Scientist: A phenylalanine on a helix is the only aromatic residue in this site on a NifU N-terminal domain-containing protein from Alphaproteobacteria. The binder is a nanobody, numbered sequentially along its chain.

The target is: MEQIYQDRILVFARAARDATPLENATHRASVSNPTCGDRVDISLIVEGDRIRAVSAAVRGCALCEAGAGLLMGSLDDMPLQTLDDMRADLTAWLGGEDKADINGDVAVFEPVRAIRNRHKCVTLAFEAGVKALSADGDAG

The starting design is: QVQLVESGGGLVQAEGSLRLSCLVSGDILDILNMGWYRQAPGKQREFVARILLLGSTYYADSVRGRFTISKDNSKKTLYLQMGSLQPEDTAVYYCRLTSGGSYWGQGTQVTVSS

Predicted complex (target, then binder):
């Protein structure tokens, strides 16, 4: 039923709208989707090989906000590599692949899989997170 | 305001079991996940278990197979069932809740004697 998915997507979107800024963020980045004008500003606290905290600020549609909420709920106190792994898995899953080990809350976005022009909305926050991490460790 | 109150800690012999509870009180909406963390003397706080919005669970390798996280949304309570306890499980256990920000309880002591 479409209503159940919409209600859960809105939980993620509202949590992202209410996100608490990180005062001592170690990594930051911004990305935009020029097609729809969505923008995500990401902040991370990284200690060693772990992401200790994550916050996102979104100017965009509810799906973009919900993607940021998924990121915030998934990456808090996780190994550093989890962010890029999840970005890749989420992108592939939206594109139609079966991903047995994918984060269970990703299933909230099942209706979006068929709406190809909305996939970027969901992934934008994760792309911002990868960009934030690459700024310190990726010269290219 | 939002408060997380842990209970159920105590002293137990090795191979024993305990069940921790965490009551969430106050006006909190849109909970993204809840979890348990622990801090042993002289060590950094470490992740133990997490339960996501749709109920998926994740565990640290050191506790997988021995601990079970669960929640009861109607009672606003998070649980940690701990079995096959070992002295290395001795720590203060903290409840954590993620929403627009993070919230932590004050912790409950678990002591496992040999």

Colleague: Every structure and binding change here comes from a computational assessment of predicted interfaces, not from measurement.

Scientist: What does D30G do in the binder's CDR1?

Colleague: D30 rests against target V11, R14 and A15, forming a salt bridge with R14 despite the nearby negative charge of target D18. Glycine is predicted to destabilize the complex greatly. It only grazes A15, so the lost packing and charge pairing probably outweigh any relief from repulsion. The start remains the working design.

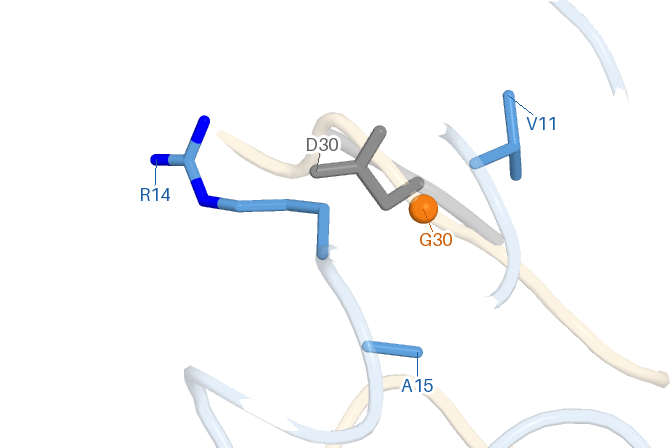
Binder D30G, with the old side chain in gray, the new residue in orange, and target V11, R14 and A15 in blue. Here and below, any dashes link polar atoms that lie close in one sampled model; some don't hold up in repeat predictions, and the text doesn't count them.

Scientist: And L32G with L53Y?

Colleague: Binder L32 nestles among target F12, A15, G69, M72 and G73. In CDR2, L53 contacts target V11 and F12, and its backbone hydrogen-bonds to target D105. The pair is predicted to destabilize the complex severely. No reliable binding arrangement emerges, so disruption of this hydrophobic patch is only an inference.

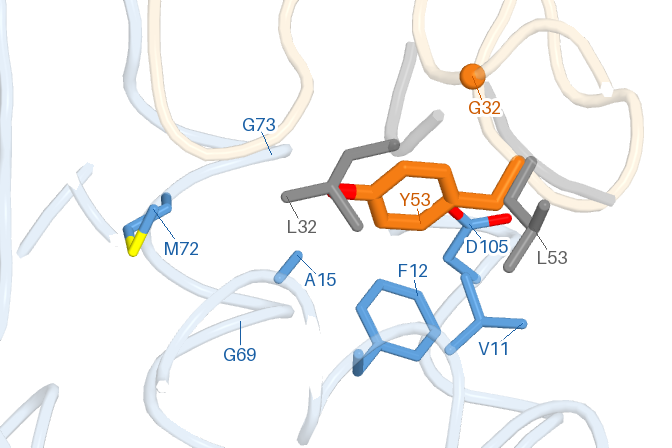
Binder L32G and L53Y, overlaid on the earlier pose, near target V11, F12, M72 and D105.

Scientist: What about R96K in CDR3?

Colleague: R96 forms a salt bridge with target D76. Lysine is predicted to stabilize the complex and enters the working design. It makes the same bridge, while binder Y58 loses a hydrogen bond, so the contacts don't explain the gain.

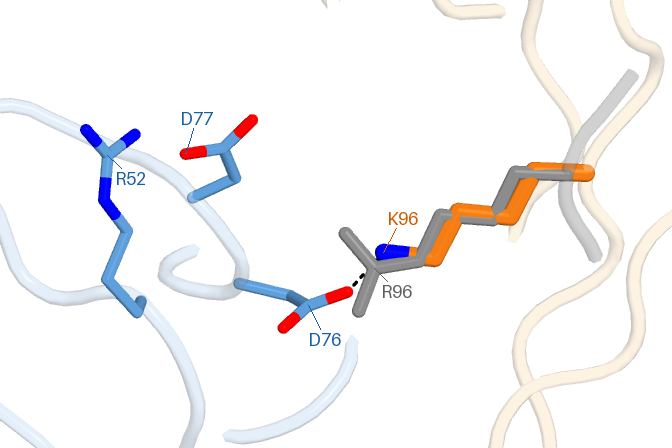
Binder R96K beside target R52, D76 and D77.

Scientist: How does S99F fare in that loop?

Colleague: S99 just brushes target A15 and M72. The prediction is a strongly destabilized complex. The new ring reaches target V11, F12 and A15, but binder D30 loses its V11 contact and R14 salt bridge, suggesting that the ring crowds out a useful neighbor.

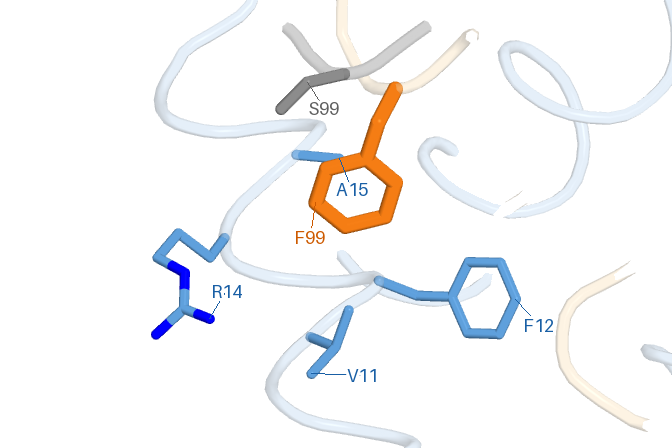
Binder S99F with target V11, F12, R14 and A15.

Scientist: What happens with L32D?

Colleague: In the working design, L32 lies against target F12, A15, M72 and G73. Aspartate is predicted to destabilize the complex sharply. Its placement is uncertain, but burying a charge in such nonpolar surroundings is probably costly.

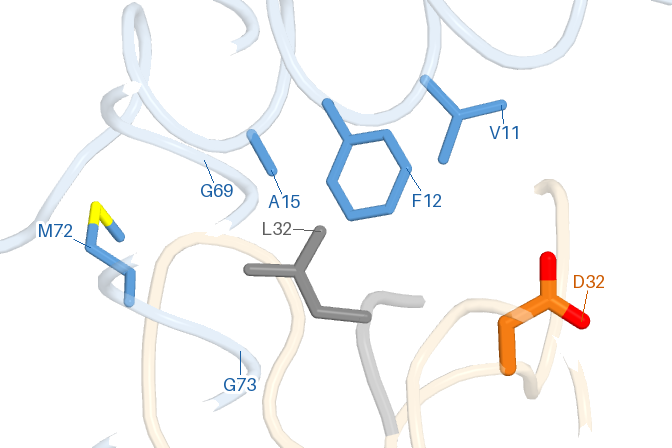
Binder L32D, overlaid on the earlier pose, among target F12, A15, M72 and G73.

Scientist: And I31V with Y58E?

Colleague: Both positions are peripheral: binder I31 skims target V11, and Y58 skims target N103 and G104. Predicted stability is essentially unchanged, and neither substitution is kept. E58 hydrogen-bonds to N103, perhaps merely replacing bonds to water, while V31 stays marginal.

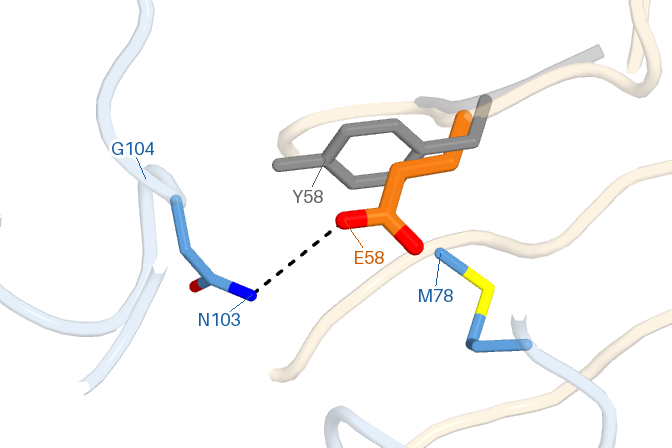
Binder Y58E near target M78, N103 and G104.

Scientist: What about L52S with G100K?

Colleague: Binder L52 leans on target D105, and G100 shares a backbone hydrogen bond with target T20. This design is predicted to destabilize the complex and is dropped. S52 hydrogen-bonds to D105 and K100 meets target D18, but the T20 bond disappears. That loss, or the missing leucine packing, could be responsible.

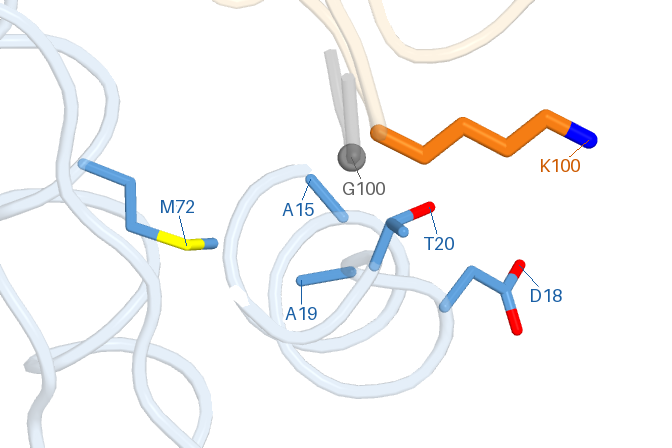
Binder G100K beside target D18, A19 and T20.

Scientist: How do D30T and L53I do together?

Colleague: D30 contacts target V11, R14 and A15, while L53 touches target R8, V11 and F12 and bonds to D105. A large destabilization is predicted. Threonine retains only A15, and both binder residues 53 and 54 lose their backbone bonds to D105. Isoleucine branches close to the backbone and may distort CDR2, though the lost R14 salt bridge could matter as much.

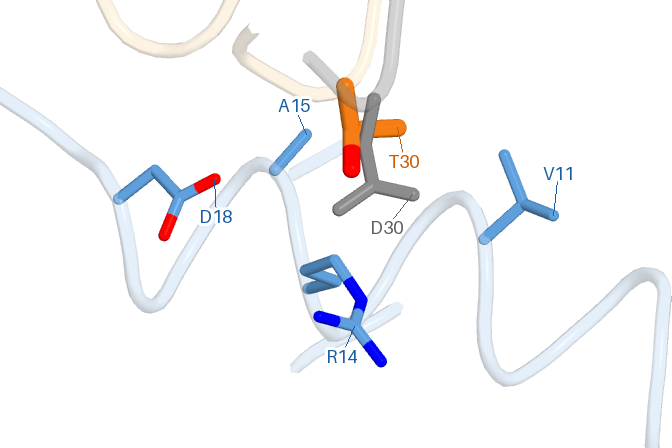
Binder D30T with target V11, R14, A15 and D18.

Scientist: And L54V with S56D, both in CDR2?

Colleague: L54 sits against target R8, D105 and V108, while S56 hardly reaches target G104. Together the substitutions are predicted to stabilize the complex, and both join the working design. Valine trades V108 for G104 and keeps the backbone bond to D105. Aspartate contacts target N103 and hydrogen-bonds to the G104 backbone. A closer fit to this stretch plausibly explains their joint benefit.

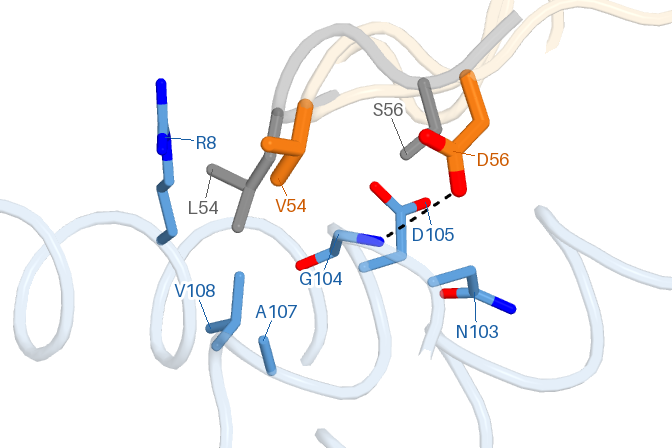
Binder L54V and S56D with target R8, N103, G104, D105 and V108.

Scientist: What does T98R with G100K do?

Colleague: Binder T98 hydrogen-bonds to target D76, and G100 to the backbone of target T20. The complex is predicted to be stabilized, so both carry forward. R98 forms a salt bridge with D76, lies along target M72, and bonds to the backbones of target V54 and M72. K100 contacts target D18, this time preserving the T20 bond. Long, positive side chains seem to suit this acidic area, though their contributions can't be separated.

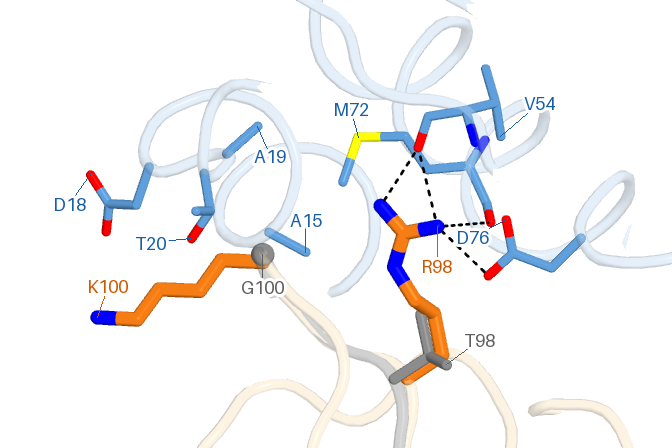
Binder T98R and G100K with target D18, T20, V54, M72 and D76.

Scientist: What about L32I with L53I?

Colleague: Both leucines touch target F12, with L32 also reaching target M72 and L53 bonding to target D105. The isomers are predicted to destabilize the complex markedly. The binder shifts: I32 loses M72, and I53 keeps only target V11. New polar contacts elsewhere apparently don't compensate, suggesting that this patch needs a particular shape as well as hydrophobicity.

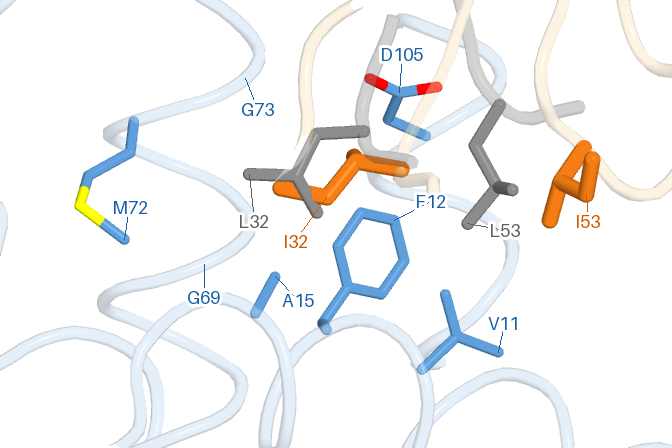
Binder L32I and L53I among target V11, F12, M72 and D105.

Scientist: And N33L with R50I?

Colleague: Binder N33 and R50 hydrogen-bond to the target backbone at G73 and D76, respectively. Replacing them is predicted to destabilize the complex greatly. There is no dependable pose to inspect, but neither hydrocarbon side chain can supply those bonds, which may leave the backbone groups unsatisfied.

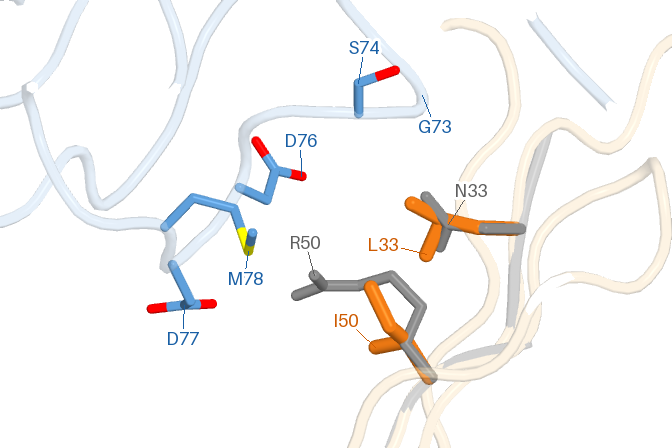
Binder N33L and R50I, overlaid on the earlier pose, near target G73, D76 and D77.

Scientist: How does K96R with R98T fare?

Colleague: K96 and R98 both form salt bridges with target D76, and R98 also holds target V54 and M72. Restoring the starting residues is predicted to destabilize the complex strongly. R96 keeps its bridge, but T98 offers only a hydrogen bond to D76, and binder Y37 loses its packing against target D77. Shorter reach at 98 probably contributes, though either reversal could cost something.

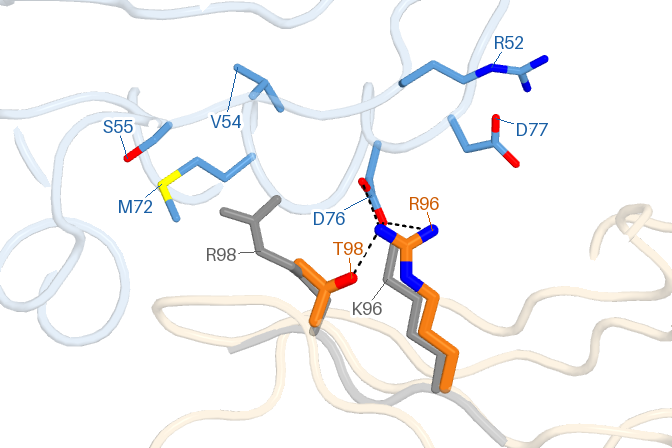
Binder K96R and R98T with target V54, M72, D76 and D77.

Scientist: What about K96T alone?

Colleague: K96 pairs with target D76, and threonine is predicted to destabilize the complex severely. Short and neutral, it makes no consistent target contact. The salt bridge therefore seems important even with binder R98 nearby.

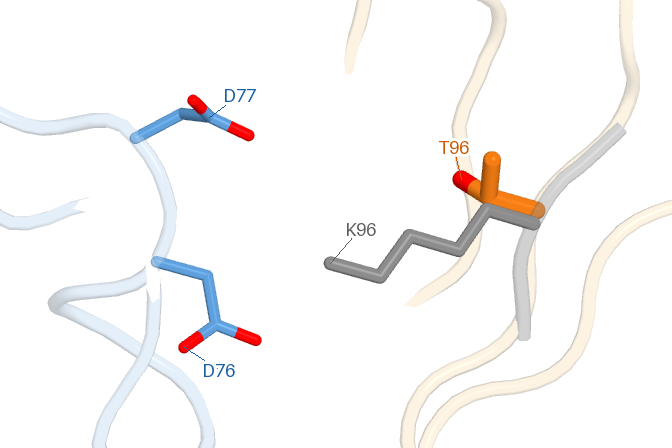
Binder K96T beside target D76 and D77.

Scientist: And D30I with Y58T?

Colleague: D30 touches target V11 and pairs with R14, while Y58 now hydrogen-bonds to target N103. This design is predicted to destabilize the complex sharply. I30 contacts target R14 and A15 without a salt bridge, and T58 finds no lasting partner. All three replacements for D30 lose that bridge, which suggests packing is no substitute, although Y58T may share the cost here.

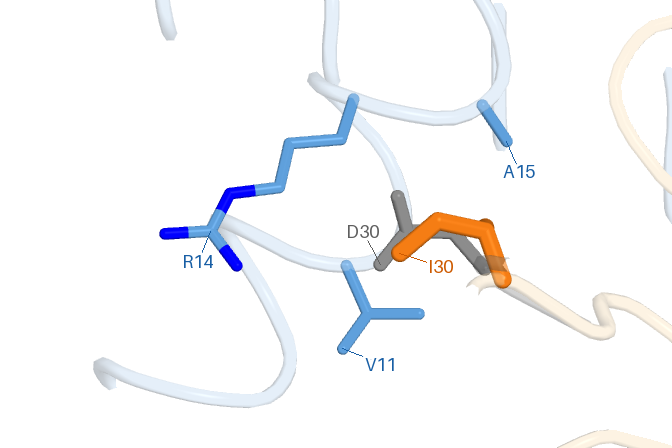
Binder D30I with target V11, R14 and A15.

Scientist: Which design comes out best overall?

Colleague: The one carrying R96K, L54V, S56D, T98R and G100K, which together are predicted to stabilize the complex greatly relative to the start.

Its sequence is: QVQLVESGGGLVQAEGSLRLSCLVSGDILDILNMGWYRQAPGKQREFVARILLVGDTYYADSVRGRFTISKDNSKKTLYLQMGSLQPEDTAVYYCKLRSKGSYWGQGTQVTVSS

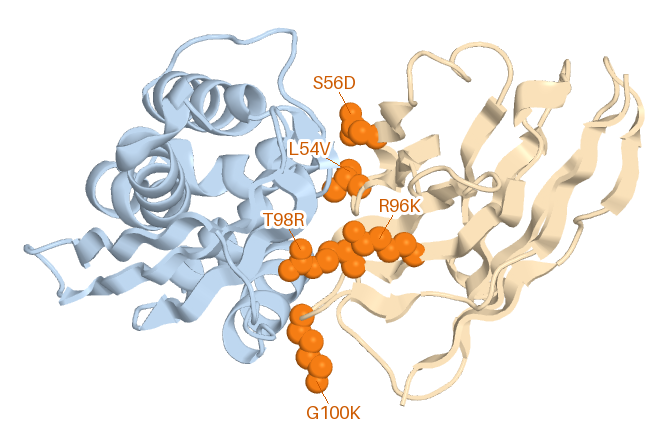
The whole final complex, with the target pale blue, the binder pale orange, and side chains that differ from the start as orange spheres.

Scientist: So what does this target want from a binder?

Colleague: The predictions favor a hydrophobic center ringed by polar partners. Binder leucines 32 and 53 fit around target F12, and aspartate 30 pairs with target R14. Target D76 is best served by binder lysine 96 and arginine 98, accompanied by lysine 100 near target D18. In CDR2, valine 54 and aspartate 56 together suit target N103 to D105, with the backbone bonds to D105 intact. Hydrogen-bond donors at binder 33 and 50 appear worth keeping, at least as a pair, while 31 and 58 tolerate some change.

The predictions argue against charge at binder 32, swapping both central leucines for isoleucine, a bulky ring at 99, and any substitution that gives up the salt bridges to target R14 or D76.